# Refining a Nanobody Against a DUF1659 Domain-Containing Protein from Vagococcus

The target is a DUF1659 domain-containing protein from Vagococcus, and the binder is a nanobody of 126 residues.

Target sequence: MKQWESTSLEVYFDVEGETSPKKVSLRNVVQEPEEEAVKGLGQTLGTLSPEEQSYNSSVIVNKSRVL

Starting nanobody: QVQLVESGGGPVEAGGSLRLSCAASGRSSSILLMAWFRQAPGKEREFLSVLFWDPGLRSIADSVKGRFTMSRDPAKITVYLQMNGLKPEDTAVYYCAASSRVPLEVLDSPSAYSDWGQGTQVTVSS

Predicted complex (target, then binder):
Amino acid sequence: MKQWESTSLEVYFDVEGETSPKKVSLRNVVQEPEEEAVKGLGQTLGTLSPEEQSYNSSVIVNKSRVL
Amino acid sequence: QVQLVESGGGPVEAGGSLRLSCAASGRSSSILLMAWFRQAPGKEREFLSVLFWDPGLRSIADSVKGRFTMSRDPAKITVYLQMNGLKPEDTAVYYCAASSRVPLEVLDSPSAYSDWGQGTQVTVSS
């Protein structure tokens, strides 16, 4: 039996002048967050940041325990 | 210019529940995120949860997941912390915090937040 334990988000931003994206990690979010909500969060944060960064993508990480 | 007011704290027996609230007023329409922290005597402020106002997505610290849930009132700039299964080690002053800017690498740090409430005491007796 597979039992859900947690879901986390890794939100990536491209930063002007840098070769690798910047990552923000959010632990213990709701199970199965809506794709549009995750994208909207990333786009909003990228738009409002003073560091001239733009939303790249998000990774939804699910952890489940097999009993 | 943003004022945060916590309420709902008080004494509670172990195993009990409390619901804290935090109402924002003043120039609160620019708030991007709100968070809950707590501080036990002699300890540093501990991050508990953050809610991003739009689209309402939230994150909870490992130490309280499964027991604490952050939520918001869709009609006003107010957030809640539902605390279930309370233990004596949850005794602390609980703080509401808010920010209109996001230093993305430090969301669980008090330094990420520009506005703070006065705190509300939660005391859990055995």
């Amino acid at each position: 039996m597979k039992q859900w334990e947690s879901t986390s988000l890794e939100v990536y931003f491209d930063v002007e002048g840098e070769t690798s994206p910047k990552k923000v990690s959010l632990r213990n979010v709701v199970q199965e967050p809506e794709e549009e909500a995750v994208k909207g969060l990333g786009q909003t944060l990228g738009t409002l940041s003073p560091e001239e960064q733009s939303y790249n993508s998000s990774v939804i990480v699910n952890k489940s325990r097999v009993l | 210019q943003v004022q945060l007011v916590e309420s709902g704290g008080g004494p509670v027996e172990a195993g009990g529940s409390l619901r804290l609230s935090c109402a924002a007023s003043g120039r609160s329409s620019s708030i991007l995120l709100m968070a809950w922290f707590r501080q036990a005597p002699g300890k540093e402020r501990e991050f508990l949860s953050v809610l991003f106002w739009d689209p309402g997505l939230r994150s909870i610290a490992d130490s309280v997941k499964g027991r604490f849930t952050m939520s918001r009132d869709p009609a006003k700039i107010t957030v809640y912390l539902q605390m279930n299964g309370l233990k004596p080690e949850d005794t602390a002053v609980y703080y509401c915090a808010a920010s209109s800017r996001v230093p993305l690498e430090v969301l669980d740090s008090p330094s990420a937040y520009s506005d703070w409430g006065q705190g509300t005491q939660v005391t859990v007796s055995s």

Both the complex structures and the verdicts on binding were computed; nothing here was measured. Residues are numbered sequentially along each chain.

The site on the target combined a greasy surface with a polar edge. Helix residues A37, L41 and L45 lay near strand residues L9, F13, V24 and L26, while K22, R27, N28 and E51 supplied charge and hydrogen-bonding groups. In the starting nanobody, L32 of CDR1, F52, P55 and L57 of CDR2, and L104 of CDR3 covered the greasy part. S59, I60, D62 and K65 worked along R27 and N28, and E105 of CDR3 faced K22.

Each variant below was compared with the baseline, the best design so far. Replacements joined the baseline only when the variant was predicted to be better; otherwise the baseline stood.

## E105L

The first variant replaced the acidic E105 in CDR3 with leucine, and it was predicted to impair binding. In the baseline, E105 lay against the target's K22 and formed a salt bridge with it, although the target's acidic E51 was also close. L105 could not be placed reliably, so its own contacts are unknown. A likely reason for the drop is that leucine cannot pair with a lysine's charge.

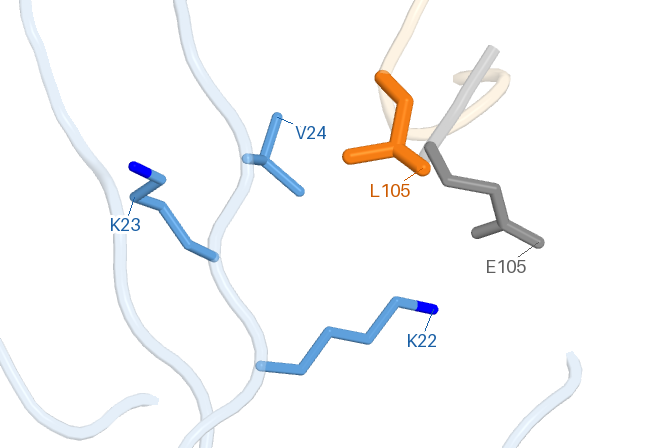
Close-up of E105L, with the old side chain in gray, the new one in orange and target residues K22, K23 and V24 in blue. In every panel, a dashed line is a polar contact in that particular model; a bond that most other predictions lack is treated as absent in the text.

## L57F

Here L57, in CDR2, became phenylalanine. By the score the variant was far inferior to the baseline. L57 had nestled against the target's L9 and L41, two aliphatic side chains. The model gave no trustworthy position for F57. Perhaps the larger aromatic ring was too bulky for the space leucine had filled.

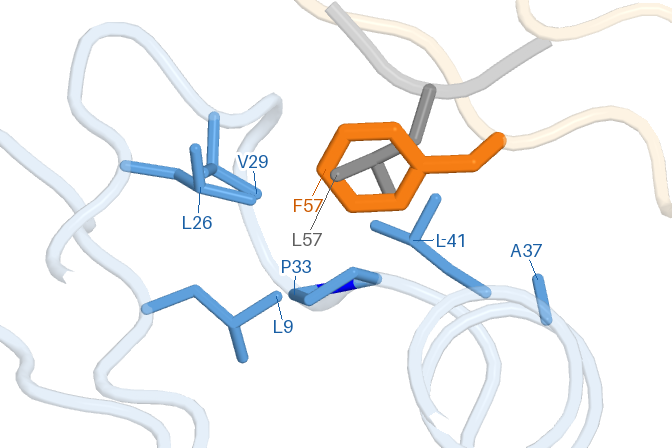
Close-up of L57F, with target residues including L9, V29, A37 and L41.

## L32T, L57I and L107E

This variant made three replacements: L32T in CDR1, L57I in CDR2 and L107E in CDR3. Together they left predicted affinity about level. T32 still rested on the target's L48, and I57 kept L9 and L41 while adding A37 and V38. At position 107, leucine's light touches on V24 and L26 gave way to equally light ones on S25 and L26. The binder's S59 lost its packing on L26. Gains and losses may have offset one another, but the three effects cannot be separated.

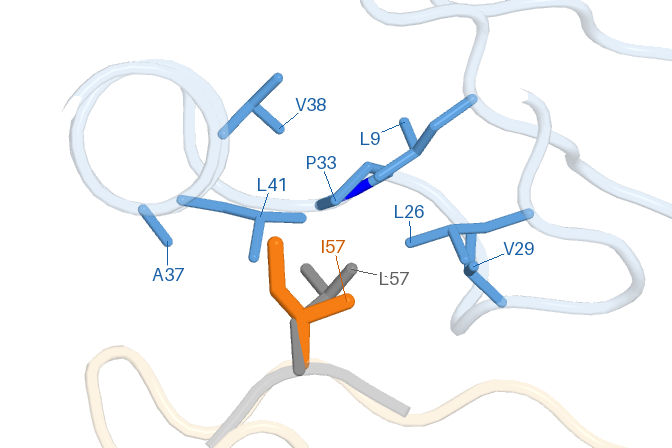
Close-up of L57I, with target residues including L9, A37, V38 and L41.

## V102T, P103Y and E105Y

Three CDR3 residues changed together: V102T, P103Y and E105Y. The variant was predicted to improve binding, and all three replacements entered the baseline. V102 and P103 had made no steady contact with the target. T102 now grazed L45, L48, S49 and P50, while Y103 packed against P50. Y105 gave up the salt bridge with K22 for light contacts with K23, V24, E51 and Q53. The added contact from 102 and 103 may have outweighed that lost charge pair, though no single replacement can be credited.

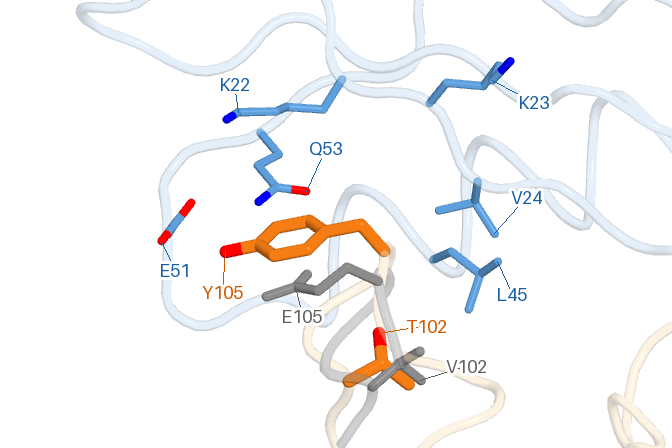
Close-up of E105Y and V102T, with target residues including K22, V24, L45, E51 and Q53.

## F52D and L104N

Two greasy residues were made polar, F52D in CDR2 and L104N in CDR3, and predicted affinity fell steeply. F52 had packed on the target's L26, L41 and L45, and L104 on F13 and L45. Neither new side chain had a dependable modelled position. The probable problem is that aspartate and asparagine are poorly suited to such hydrophobic neighbors, but the pair does not show which replacement did more harm.

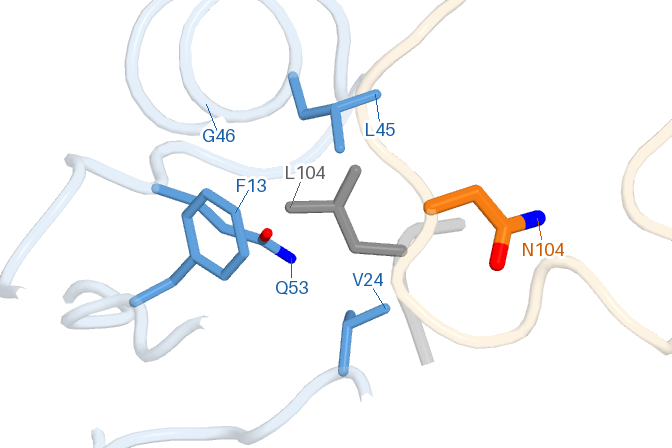
Close-up of L104N, laid onto the earlier design's pose, with target residues including F13, V24 and L45.

## L104I

Position 104 was next given isoleucine in place of leucine. The expected effect on binding was negligible. I104 kept the contacts with the target's F13 and L45 and also packed on V24. The two side chains are similar in size and equally greasy, which probably explains the near tie. The baseline kept L104.

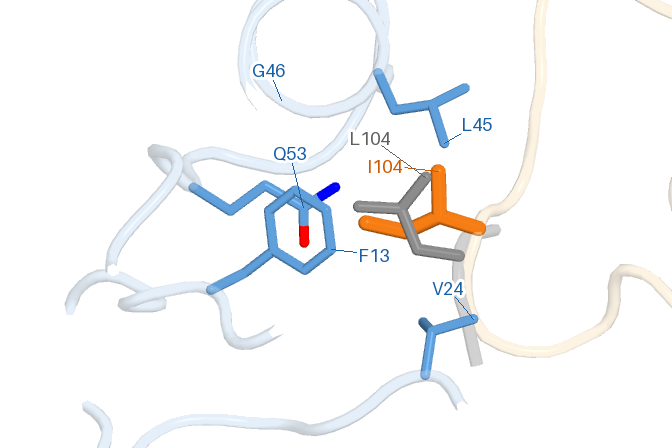
Close-up of L104I, with target residues including F13, V24 and L45.

## R58W and S59E

This variant altered two neighbors in CDR2, R58W and S59E, and was predicted to weaken binding severely. R58 had only brushed the target's N28, V29 and V30. S59 had done more, packing on L26 and using its side chain to hydrogen-bond with the backbone of R27. Neither replacement was placed with confidence. Both new side chains are larger than a serine or differ in charge from an arginine, so a poor fit is plausible, but the damage cannot be assigned to one position.

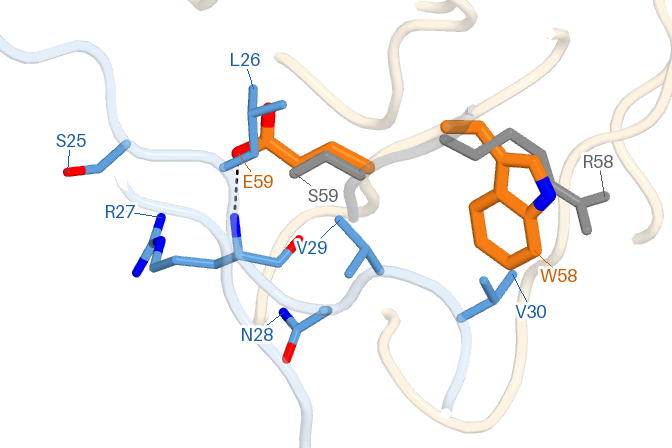
Close-up of S59E and R58W, with target residues including L26, R27, N28 and V29.

## P55F

Proline 55, in CDR2, was replaced by phenylalanine, and predicted binding hardly moved. P55 had packed on the target's A37 and L41; F55 kept A37 but exchanged L41 for G40. One greasy contact was traded for another, which may be why the variant did no better than hold level. P55 stayed in the baseline.

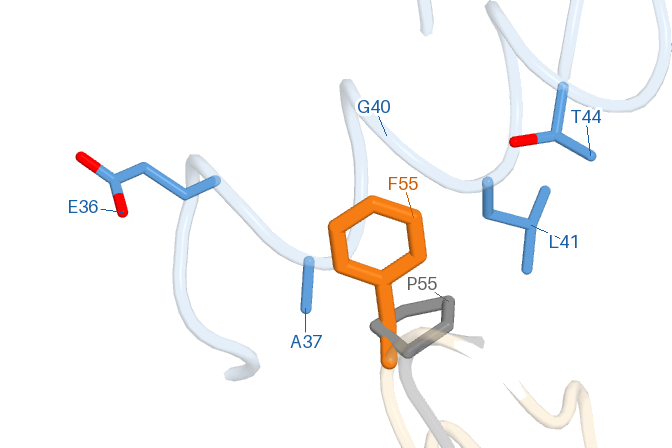
Close-up of P55F, with target residues including A37, G40 and L41.

## R58V

Arginine 58 was replaced by the smaller, uncharged valine. The variant was superior by the score, and V58 joined the baseline. V58 touched the same target residues as R58 had, N28, V29 and V30, and just as lightly. Elsewhere, the binder's I60 lost its packing on N28 and K65 lost a hydrogen bond to it. These contacts do not explain the predicted gain.

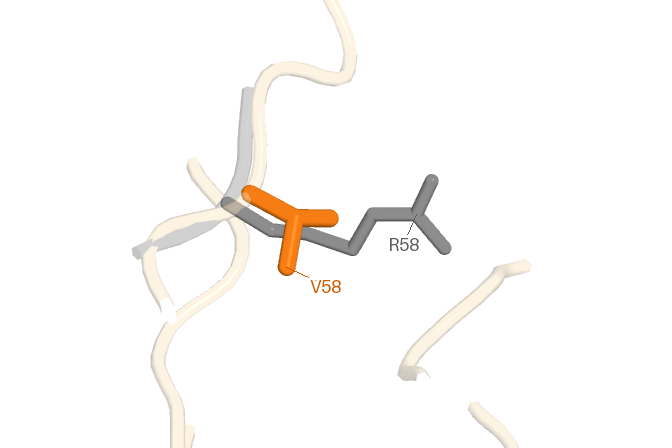
Close-up of R58V, with no target residue near enough to be drawn.

## L107V

In CDR3, L107 was shortened to valine, and predicted affinity stayed about where it was. L107 had made slight contact with the target's V24, L26 and L45, whereas V107 packed more firmly on V24 alone. The binder's L57 also lost its packing on L41. The closer contact with V24 may have made up for what went missing.

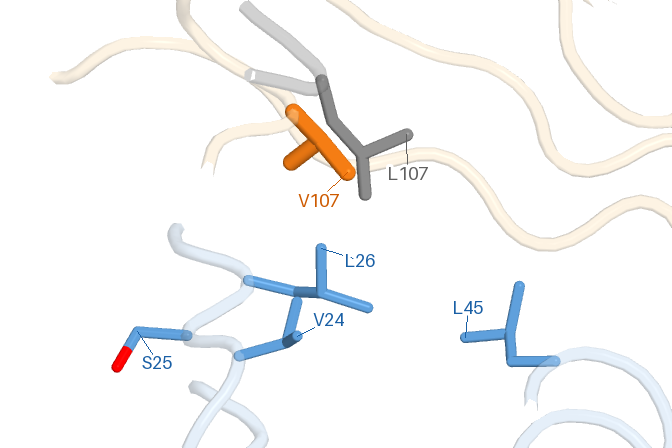
Close-up of L107V, with target residues V24, S25, L26 and L45.

## P55F and Y105D

This variant combined P55F in CDR2 with Y105D in CDR3, and was expected neither to help nor to hurt appreciably. F55 packed on the target's E36, A37 and G40, where P55 had used A37 and L41. D105 formed a salt bridge with K22, replacing tyrosine's light touch on E51. Against that, L57 lost its packing on L9 and V29. The new charge pair may have been offset by those lost greasy contacts.

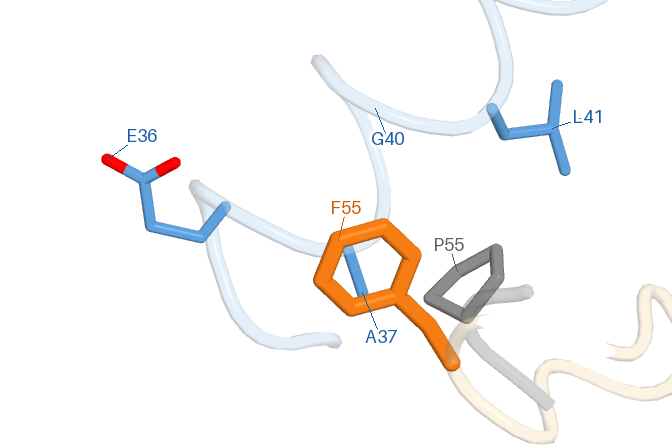
Close-up of P55F from the paired variant, with target residues E36, A37, G40 and L41.

## D54T

In CDR2, D54 was replaced by threonine, with no real change in predicted binding. D54 had only skimmed the target's T44; T54 skimmed both T44 and L41. The binder's L57 lost its packing on L41. With so little contact at position 54 before or after, a small effect is unsurprising.

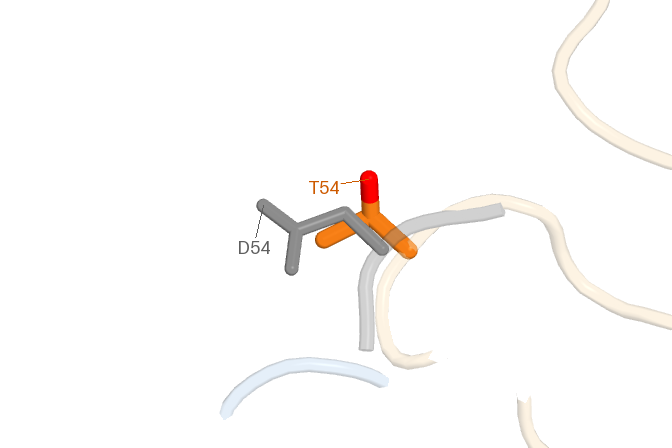
Close-up of D54T, with no target residue near enough to be drawn.

## P55F and L104I

Two replacements already seen separately, P55F and L104I, were now made together. The pair was predicted to strengthen binding, and both entered the baseline. F55 packed on the target's E36, A37 and G40. I104 kept F13 and L45, lost S49, and gained V24 and L48. Other binder residues gained too: L32 packed on T44, while D54 hydrogen-bonded to T44 and Y103 to K22. Each replacement alone had left an earlier baseline about level, so the gain may depend on the combination or on the changed background.

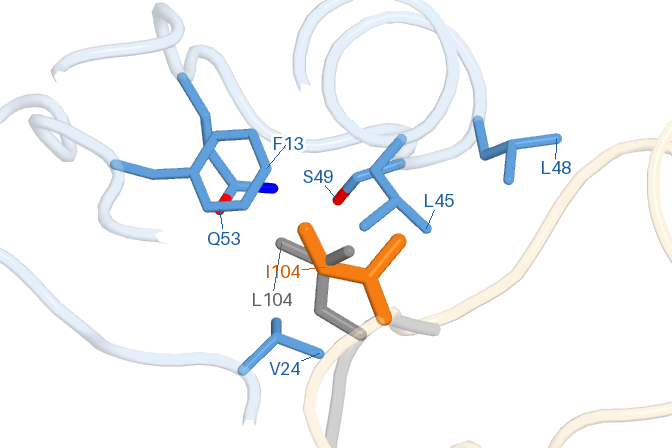
Close-up of L104I from the paired variant, with target residues including F13, V24, L45 and L48.

## L57I and L107V

This variant trimmed or reshaped two leucines, L57I in CDR2 and L107V in CDR3. It was predicted to impair binding badly. I57 kept the target's L9 and L41 and added A37 and V38, but lost V29. V107 touched only L26, where leucine had also reached V24 and L45. F55 gained packing on L41 and T44, yet L32 lost T44, L33 lost L48 and D54 lost its hydrogen bond to T44. These scattered losses may have mattered, although they do not clearly account for so large a fall.

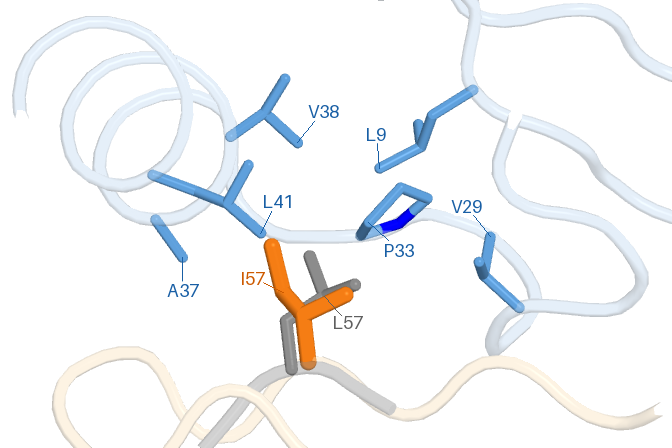
Close-up of L57I, with target residues including L9, V29, A37, V38 and L41.

## L107V and D108E

L107V returned, this time beside D108E, also in CDR3. The variant was inferior by the score. V107 again kept only a faint contact with the target's L26. E108 formed a salt bridge with R27, where D108 had made no steady contact. Meanwhile L33 lost its packing on L48, D54 its hydrogen bond to T44, and T102 its backbone pairing with L48. The new salt bridge apparently did not compensate for these losses.

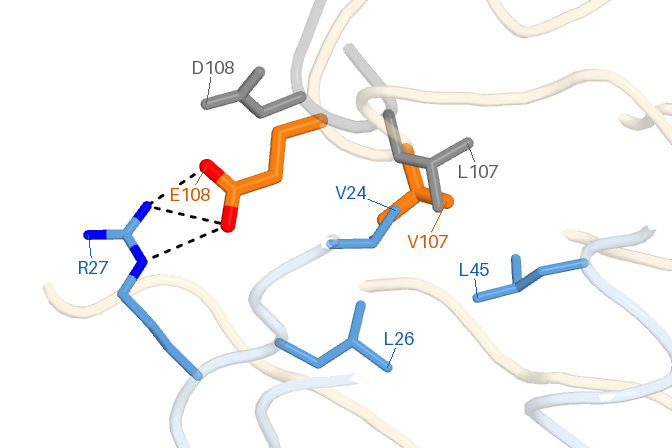
Close-up of L107V and D108E, with target residues V24, L26, R27 and L45.

## L107V on the newer baseline

L107V was then tested alone on the current baseline, and was expected to hurt binding. V107 retained just a light touch on the target's L26, losing V24 and L45. Hydrogen bonds also disappeared from D54 to T44, from Y103 to K22, and between the backbones of T102 and L48. On the earlier baseline the same replacement had packed on V24 and scored about level. The smaller side chain seemingly fitted this newer background less well.

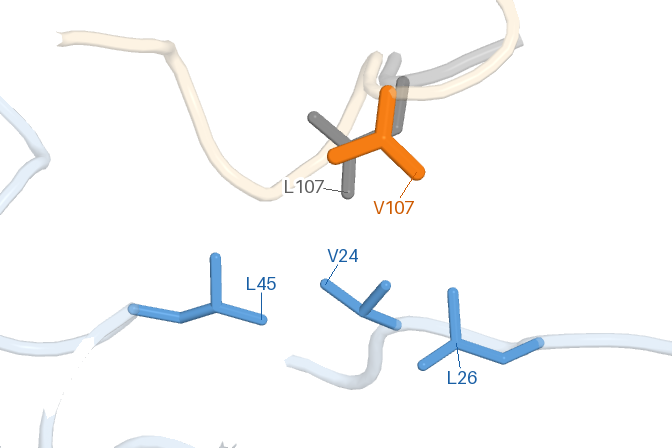
Close-up of L107V on the newer baseline, with target residues V24, L26 and L45.

## D54I and L57I

The last variant changed two CDR2 residues, D54I and L57I, and predicted affinity fell. D54 had hydrogen-bonded to the target's T44; I54 made no steady contact. I57 held L41 and gained A37, but gave up L9 and V29. F55 gained packing on L41, while L32 lost T44 and I60 lost its backbone pairing with N28. Isoleucine's inability to form a side-chain hydrogen bond probably contributed, though L57I may share the blame.

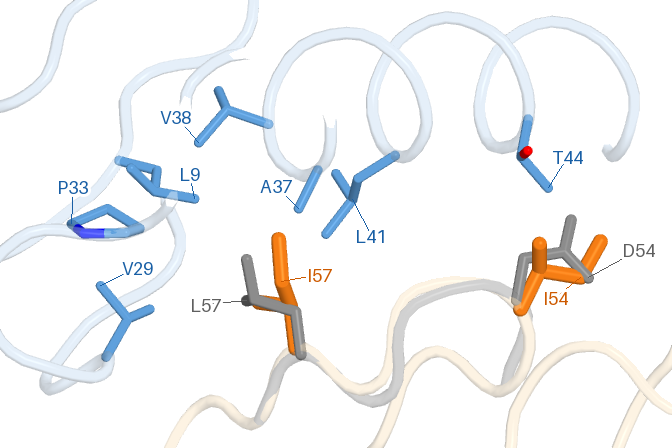
Close-up of L57I and D54I, with target residues including L9, A37, L41 and T44.

## The best design

The best design overall was the baseline carrying V102T, P103Y, E105Y, R58V, P55F and L104I. It was predicted to bind far better than the starting nanobody, and its interface was modelled with confidence.

Final nanobody: QVQLVESGGGPVEAGGSLRLSCAASGRSSSILLMAWFRQAPGKEREFLSVLFWDFGLVSIADSVKGRFTMSRDPAKITVYLQMNGLKPEDTAVYYCAASSRTYIYVLDSPSAYSDWGQGTQVTVSS

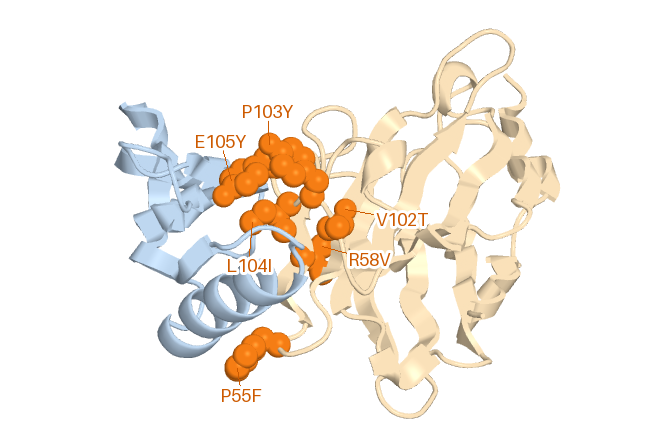
The whole final complex, with the target in pale blue, the binder in pale orange and the side chains that differ from the start shown as orange spheres.

## What this target wants from a binder

The predictions favor greasy side chains over the target's hydrophobic center. F52 covers L26, L41 and L45, and I104 reaches F13, V24, L45 and L48. Polar replacements at both positions failed badly as a pair. At 104, leucine and isoleucine scored alike when exchanged alone.

Leucine is the safest choice at 57: phenylalanine was far worse, while isoleucine, tried only in combinations, ranged from neutral to far worse. Leucine also suits 107, where valine was neutral in one background and harmful in another. F55 is favored alongside I104, but did not help by itself.

Along the polar edge, S59 is worth keeping for its bond to the backbone of R27, with I60, D62 and K65 holding the neighboring stretch. Valine is favored at 58, for reasons the contacts leave unclear. At 54, a side chain able to hydrogen-bond looks preferable: threonine was neutral, and isoleucine appeared only in a weaker pair.

Near K22, position 105 calls for more than grease. Leucine lost to glutamate, tyrosine came in with a favorable trio, and aspartate held level beside P55F. T102 and Y103 arrived in that same trio, so their separate worth remains open. Above all, the predictions advise against judging a replacement by one new contact, since a fresh salt bridge at 108 accompanied a weaker variant.